Binder variants against an Acinetobacter polyketide cyclase/dehydrase

The target was the polyketide cyclase/dehydrase and lipid transport protein from Acinetobacter.

Target sequence: MNNKLKTLTFSYSIKIPKESFPLIWKHWNDIANWSNWDKGLLETQSDGNKIKLGKNINILPYGAPDLISAYVTSFIDGQHFTTTSYTPIGAMSIGHSLIEKGAACPDDRVEHTLCIQPHDYEFFKDKIWENLKQNIVQSVNNLVEITKKS

Starting minibinder sequence: MAIFINKAKSILGNMEYYLEQAEKLVESGDDSEESRKKFRKNLEFIATLAEQFPKLVKRHIKEVAAAES

A model of the two together, with the target as the first chain:
Amino acid sequence: MNNKLKTLTFSYSIKIPKESFPLIWKHWNDIANWSNWDKGLLETQSDGNKIKLGKNINILPYGAPDLISAYVTSFIDGQHFTTTSYTPIGAMSIGHSLIEKGAACPDDRVEHTLCIQPHDYEFFKDKIWENLKQNIVQSVNNLVEITKKS
Amino acid sequence: MAIFINKAKSILGNMEYYLEQAEKLVESGDDSEESRKKFRKNLEFIATLAEQFPKLVKRHIKEVAAAES
């Protein structure tokens, strides 16, 4: 069997002071205002702002013809969550991590990770992927900038 | 600065994707009701995405005006 559904993965992280982790976590939990740092979003909707395992978050990014239902599929309070969605262009997950300095990582960092299995890998890779990667970079940078202004 | 262009490319790239899906349905020769429904759905997606452009342009103009004081 040929592996038609190929995966594209991208992570971006930057060093931040550990003291900033609660502020990042607060902004991630402020779901209604994700467009303040994620400029690829037109709109977000959820029933309340608290992120927890199984929570539904509906998002409308630029380029999506309808709201996308995303669900929190991994959750470690104060440290990590992943949203997972099935979209017309493919299966997508976005990880959000606060990484503490330790044996595996020399710095305290904030990280977003994008993983997608596009239905049309070649089209997506050639036409869409770079813009999505840039949105991840911009989102992490914007989050850090917001914490510097507090 | 490049934010407007990145968003515009996202809209256009996805519109192109749905147009290509519709074109594949025509090229298949499948004239079933299910195929006709899929074709119409792809066109509806394109129309919906086209409506994102006025919103993007209005947002950009407001942002430029706010930055120029």

Binding was never measured; every structure and outcome described here is a computed prediction.

1. The predicted verdict on p.Ser10Gln + p.Glu16Val + p.Gln52Trp was that binding worsened. The variant could not be placed reliably on the target, so its contacts were unknown. In the starting binder, Glu16 formed a salt bridge with target Lys127, and Gln52 hydrogen-bonded to the backbone of target Gly63 and Ala64. Losing either polar side chain may have mattered, but no edit was isolated. The starting design remained the current lead.

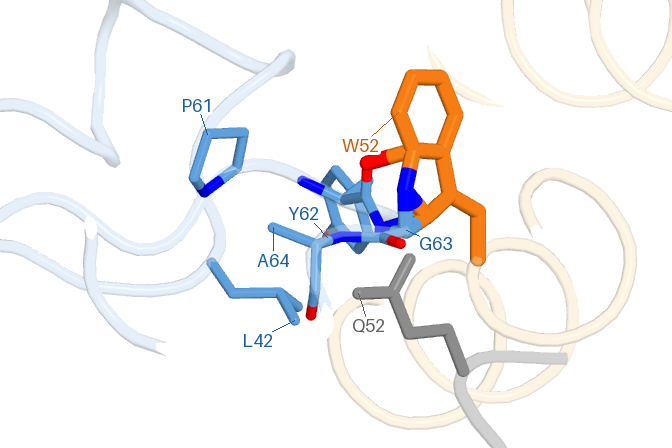
The binder edit p.Gln52Trp, with the old side chain in gray, the new one in orange, and target Leu42 and Pro61 to Ala64 in blue. Each close-up shows one of several predicted models, with close polar atoms joined by dashes; some don't hold up in repeat predictions, and the text doesn't count them.

2. Predicted binding after p.Tyr18Phe remained comparable. On the binder's first helix, Tyr18 had rested against target Pro65, and phenylalanine kept that contact while also reaching target Pro88. The ring, a good partner for proline's nonpolar surface, apparently sufficed without its hydroxyl. The edit was not kept.

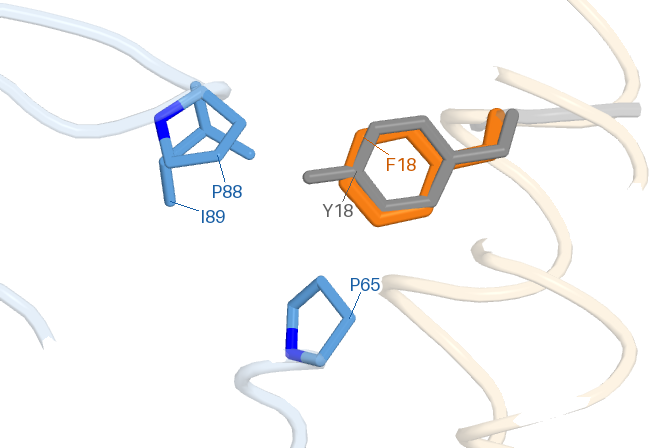
The edit p.Tyr18Phe beside target Pro65, Pro88 and Ile89.

3. Introducing p.Lys7Gln was predicted to raise binding greatly. Binder Lys7, on the first helix, had lain against target Lys39, Gly40 and Tyr62 and hydrogen-bonded to the Lys39 backbone. Glutamine kept the packing without that bond. Elsewhere, binder Ser10 gained a hydrogen bond to the backbone of target Tyr62, and binder Asn6 lost its bond to target Gln134. The benefit plausibly came from removing a positive charge beside a target lysine. This variant became the current lead.

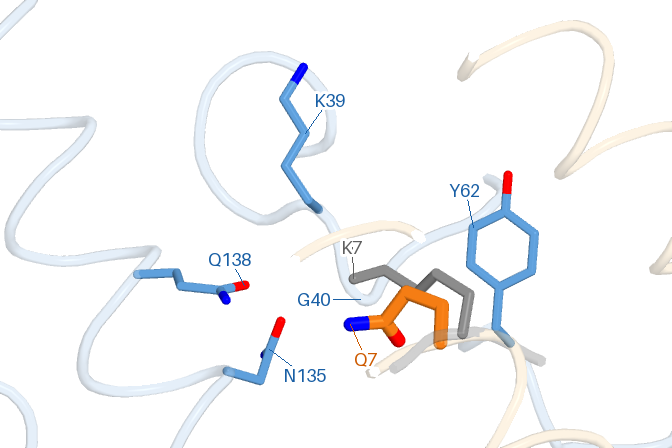
The edit p.Lys7Gln with target Lys39, Gly40, Tyr62, Asn135 and Gln138.

4. With p.Ser10Phe + p.Gln52Met, predicted binding stayed put. Binder position 10 exchanged its hydrogen bond for packing against target Tyr62, Gly63, Ile128, Asn131 and Leu132. On the binder's second helix, Met52 lay against target Leu60 and Tyr62 but lacked glutamine's bonds to the backbone of target Gly63 and Ala64. Added nonpolar contact may have offset the lost polar bonds. Neither edit was carried forward.

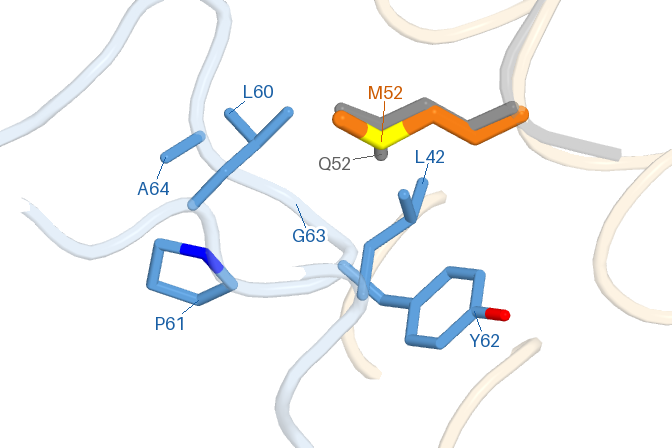
The edit p.Gln52Met with target Leu42 and Leu60 to Ala64.

5. Engineered into the current lead, p.Thr48Phe + p.Leu56Phe loosened predicted binding severely. Binder Thr48 and Leu56, both on the second helix, had sat against target Pro65 and Tyr62, respectively. No dependable model of the new complex emerged. One or both rings may have been too bulky to lie along this target loop, and the pair was dropped.

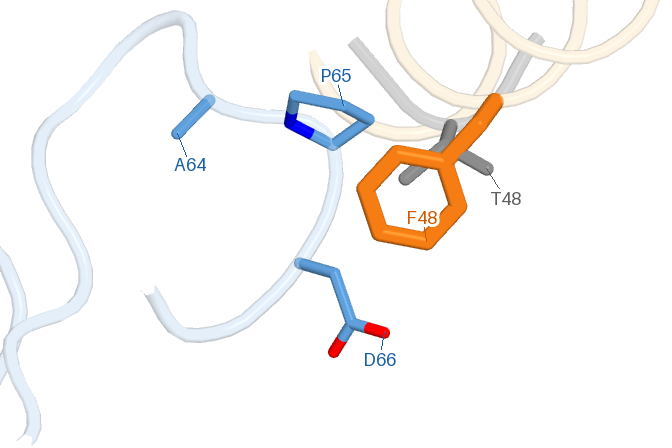
The edit p.Thr48Phe near target Ala64, Pro65 and Asp66.

6. Within the binding region, p.Glu20His + p.Phe45Tyr was predicted to favor binding. Binder His20 kept glutamate's contact with target Phe123 and added a hydrogen bond to target Asp120. Binder Tyr45 kept phenylalanine's contact with target Pro65 and extended to Pro88. Removing a negative charge near an aspartate and covering more proline surface were both plausible benefits, though their shares could not be separated. Both edits entered the current lead.

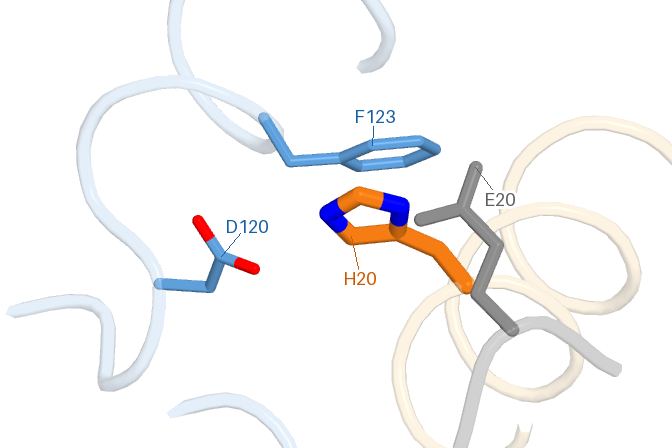
The edit p.Glu20His with target Asp120 and Phe123.

7. For p.Gln7Tyr + p.Gln52Tyr, the computed verdict was weaker binding. Binder Tyr7 met target Lys39, Gly40 and Asn135 but lacked the bond to the Lys39 backbone that Gln7 made in the current lead. Binder Tyr52 still bonded to the backbone of target Ala64, but no longer to Gly63. Binder Asn6 also lost its hydrogen bonds to target Asn131. The new contacts apparently did not repay these losses, and the variant was set aside.

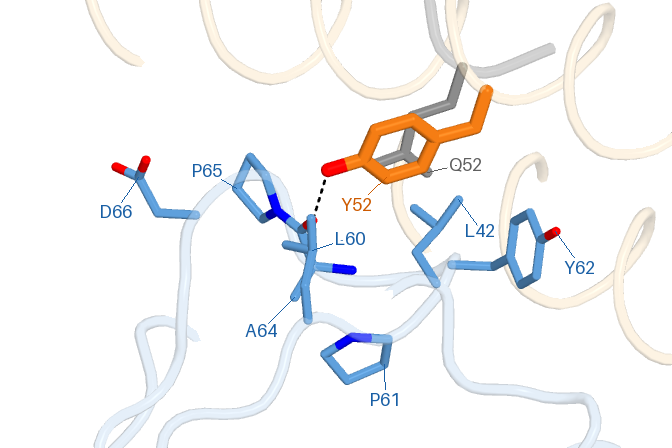
The edit p.Gln52Tyr among target residues including Leu42, Tyr62 and Ala64.

8. Modelled binding after p.Leu49Phe deteriorated sharply. On the binder's second helix, both side chains lay against target Gly63, Ala64 and Pro65, so the local contacts did not explain the drop. On the first helix, however, binder Ser10 lost touch with target Tyr62 and Asn131, and binder Asn14 with target Gly63. The larger, stiffer ring may have disturbed how the loop sat against the helices. Leucine was retained.

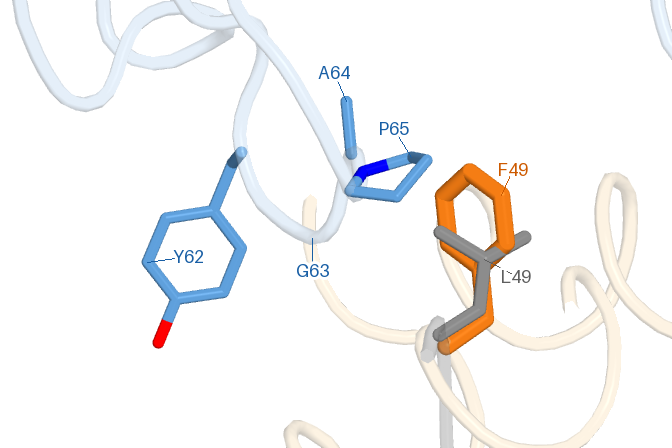
The edit p.Leu49Phe with target Tyr62 to Pro65.

9. Introducing p.Gly13Ser + p.Gln52Arg + p.Leu56Val raised predicted binding. Binder Arg52 stayed against target Leu42 and hydrogen-bonded to the backbone of target Pro61, Tyr62 and Ala64, where glutamine had reached Gly63 and Ala64. Arginine's length and hydrogen-bond donors suit exposed loop carbonyls, making it a plausible but unproven source of the gain. Binder Val56 kept leucine's contact with target Tyr62, while binder Ser13, like glycine, only grazed the target, though serine might have steadied the helix. All three edits joined the current lead.

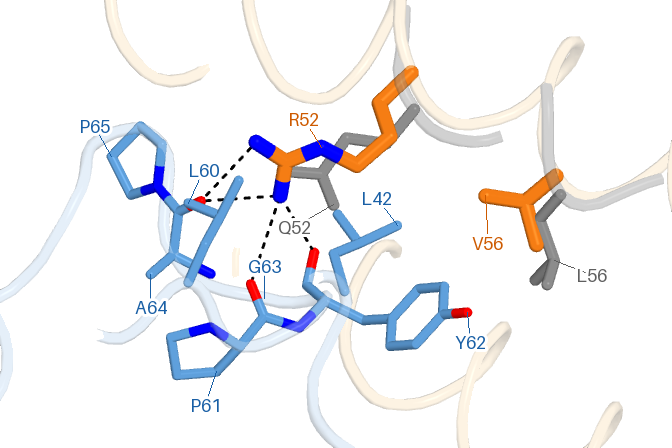
The edits p.Gln52Arg + p.Leu56Val with target Leu42 and Leu60 to Pro65.

10. With p.Gln7Met + p.Glu16Val + p.Tyr17Val, predicted binding went down steeply. Binder Met7 still touched target Tyr62 but lost the hydrogen bonds to it and to the target Lys39 backbone. Binder Val16 gave up the salt bridge with target Lys127, and binder Val17 kept target Ile89, Phe123 and Ile128 but fell short of Asp120. Binder Asn6 also lost its bonds to target Asn131. Stripping polar contacts from the first helix probably did the damage collectively, and none of the edits was kept.

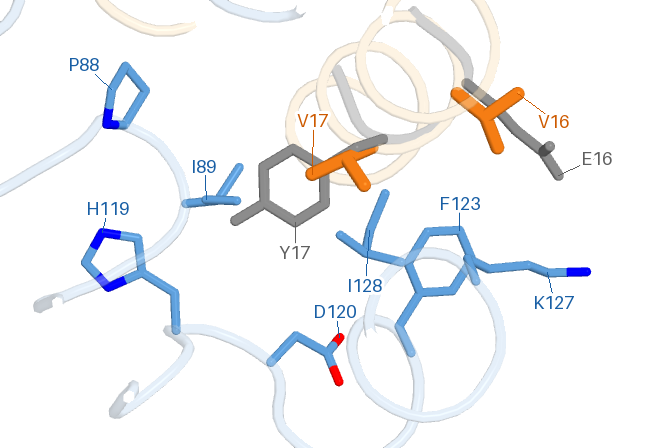
The edits p.Glu16Val + p.Tyr17Val with target residues including Ile89, Asp120, Phe123, Lys127 and Ile128.

11. Built into the current lead, p.Ser10Met + p.Ser13Asp preserved predicted binding. Binder Met10 traded serine's hydrogen bond to the target Gly63 backbone for nonpolar contact with target Gly40 and Tyr62. Binder Asp13, like serine, merely skimmed target Phe123, Lys127 and Ile128, forming no salt bridge with the lysine. Both positions seemed tolerant, and the current lead was unchanged.

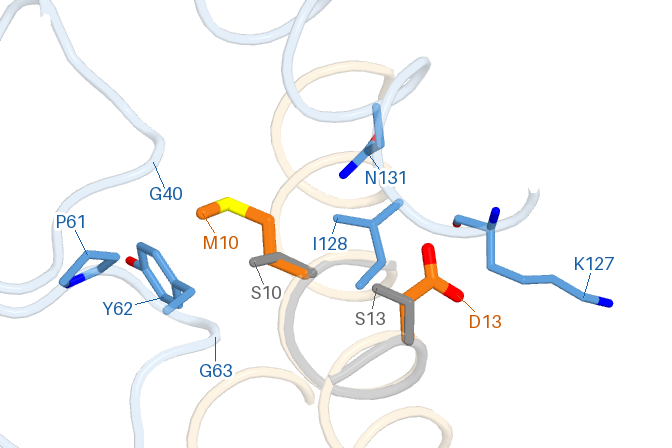
The edits p.Ser10Met + p.Ser13Asp with target residues including Gly40, Tyr62, Gly63 and Lys127.

12. At the binding surface, p.Ser10Ala had a neutral influence on predicted binding. Alanine could not make serine's bond to the target Gly63 backbone and only brushed target Tyr62, Gly63 and Asn131. Made alone, the edit suggested that this hydrogen bond contributed little, perhaps because water could replace it. Serine stayed in the binder.

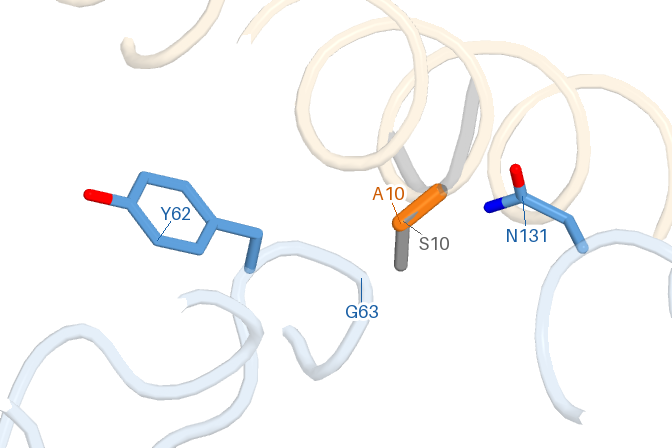
The edit p.Ser10Ala near target Tyr62, Gly63 and Asn131.

13. The modelled verdict on p.Asn6Trp was that binding worsened. Early in the binder's first helix, tryptophan retained the hydrogen bonding to target Asn131 and added packing against target Lys39, Gly40, Asn131 and Asn135, while binder Lys9 lost contact with that same Asn131. The contacts gave no clear explanation, although accommodating so large a ring may have carried a cost. The edit was dropped.

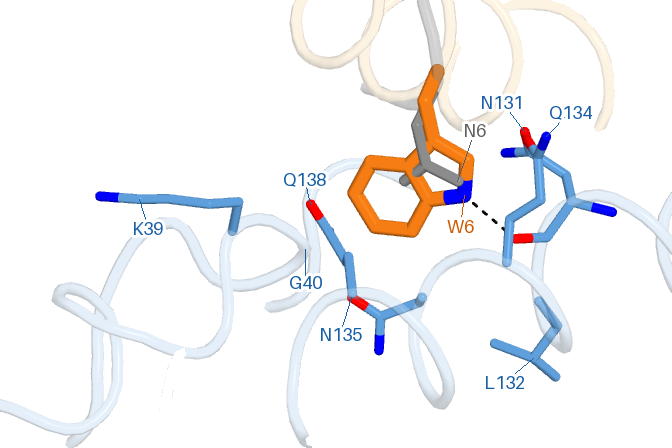
The edit p.Asn6Trp among target residues including Lys39, Gly40, Asn131 and Asn135.

14. Predicted binding after p.Tyr45Glu + p.Val56Arg deteriorated. Binder Glu45 still touched target Pro65, but it lost target Pro88 and brought a negative charge close to target Asp66. Binder Arg56 lay against target Tyr62 as valine had, while binder Arg59 stopped packing there. Charge repulsion and loss of the ring offered the readiest explanation, though Arg56 may have contributed. Neither edit was retained.

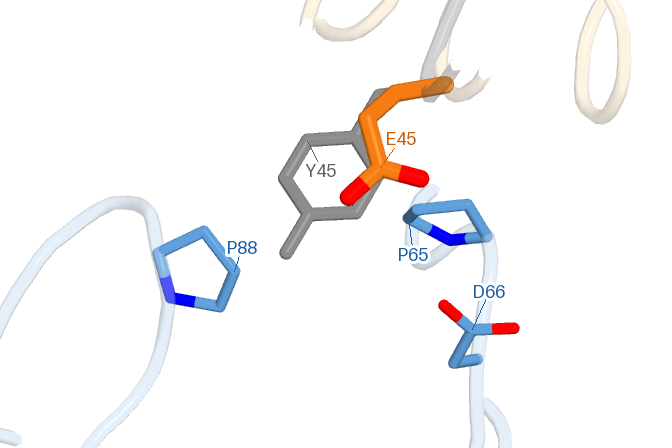
The edit p.Tyr45Glu with target Pro65, Asp66 and Pro88.

15. Introducing p.His20Tyr + p.Tyr45Trp left predicted binding intact. Binder Trp45 covered target Pro65 and Pro88 as tyrosine had. Binder Tyr20 stayed against target Phe123 without histidine's hydrogen bond to target Asp120. Unless the edits compensated for each other, that bond was dispensable and either site could accept another ring. The current lead stood.

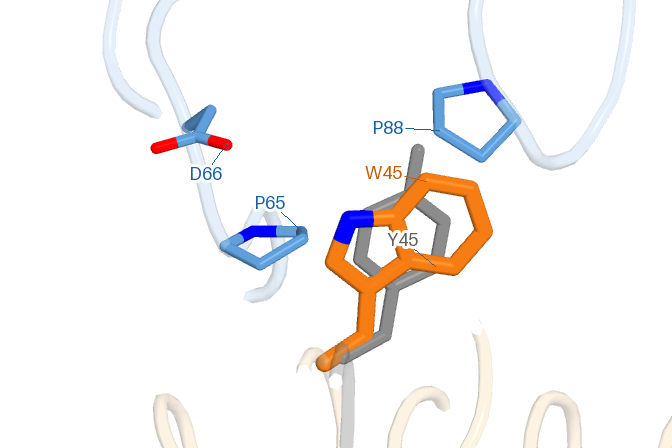
The edit p.Tyr45Trp with target Pro65, Asp66 and Pro88.

16. With p.Asn6Leu, computed binding held steady. Leucine gave up asparagine's side-chain bonds to target Asn131, kept the bond made through the binder's backbone, and leaned on target Gln134. Binder Ile3 gained contact with target Gln138. Set beside the tryptophan variant, this suggested that size mattered more than polarity here. The edit was not adopted.

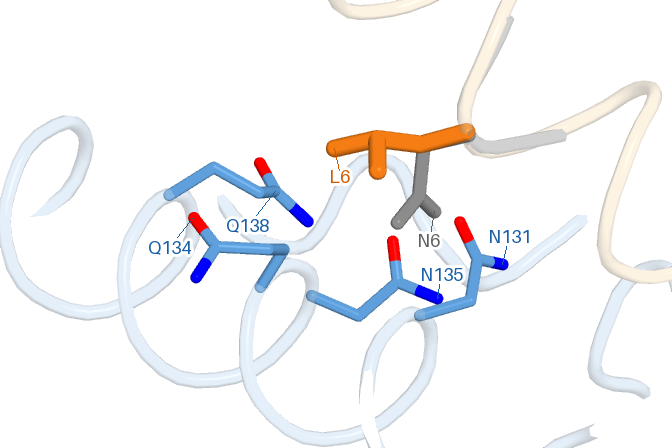
The edit p.Asn6Leu beside target Asn131, Gln134, Asn135 and Gln138.

17. Placed in the current lead, p.Phe39Tyr + p.Val56Leu preserved modelled binding. Binder position 39, on the second helix, made no persistent target contact with either ring. Binder Leu56 met target Tyr62 as valine had, although binder Arg59 no longer packed there. The neutral return to leucine suggested that valine had contributed little to the gain in variant 9. Neither edit was carried forward.

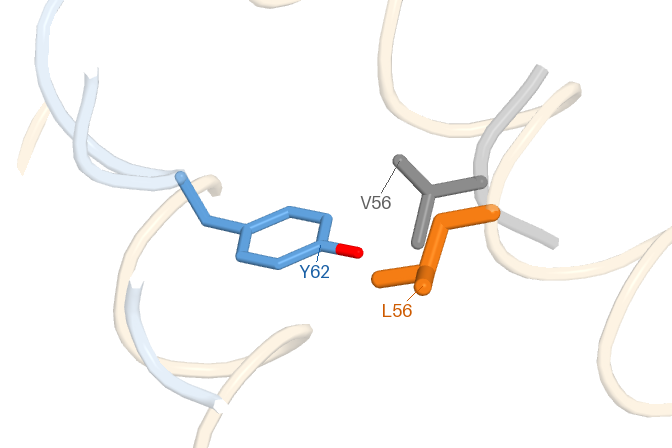
The edit p.Val56Leu beside target Tyr62.

The best design overall was variant 9, which carried p.Lys7Gln + p.Gly13Ser + p.Glu20His + p.Phe45Tyr + p.Gln52Arg + p.Leu56Val. Its interface was modelled with confidence, and its predicted binding was far better than that of the starting design.

Final sequence: MAIFINQAKSILSNMEYYLHQAEKLVESGDDSEESRKKFRKNLEYIATLAERFPKVVKRHIKEVAAAES

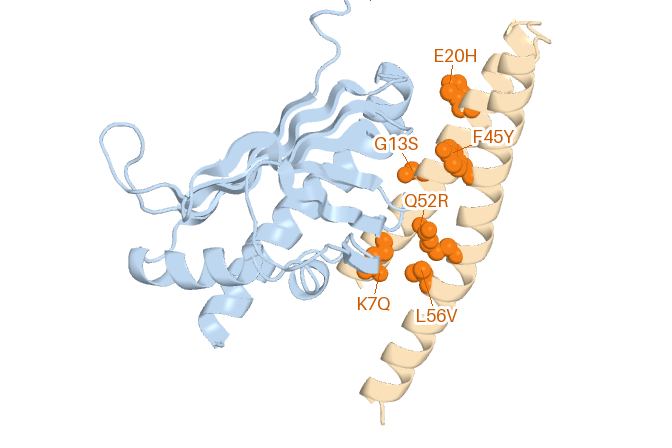
The whole final complex, with the target in pale blue, the binder in pale orange, and side chains that differ from the start as orange spheres.

The predictions favored a binder whose helices fitted closely around the target stretch from Pro61 to Pro65. At binder position 7, beside target Lys39, they favored neutral, polar glutamine over lysine, the only gain traced to a single edit. Along the binder's second helix they favored leucine at 49, valine or leucine at 56, and a long hydrogen-bond donor such as arginine at 52, with threonine retained at 48. Tyrosine or tryptophan at binder position 45 suited target Pro65 and Pro88.

Around target Phe123, the favored designs kept binder Glu16 paired with target Lys127, tyrosine at binder position 17, and histidine or tyrosine at 20. These preferences, like those at 45, 48, 52 and 56, were inferred from combined edits. Binder positions 10 and 13 were permissive, 18 accepted either tyrosine or phenylalanine, and 6 accepted a medium-sized side chain, polar or not.

The predictions argued most directly against phenylalanine at binder position 49 and tryptophan at 6. Combined edits also cautioned against aromatic rings at binder positions 7, 48, 52 and 56, acidic side chains near target Asp66 or Asp120, and wholesale replacement of the first helix's polar contacts with nonpolar ones.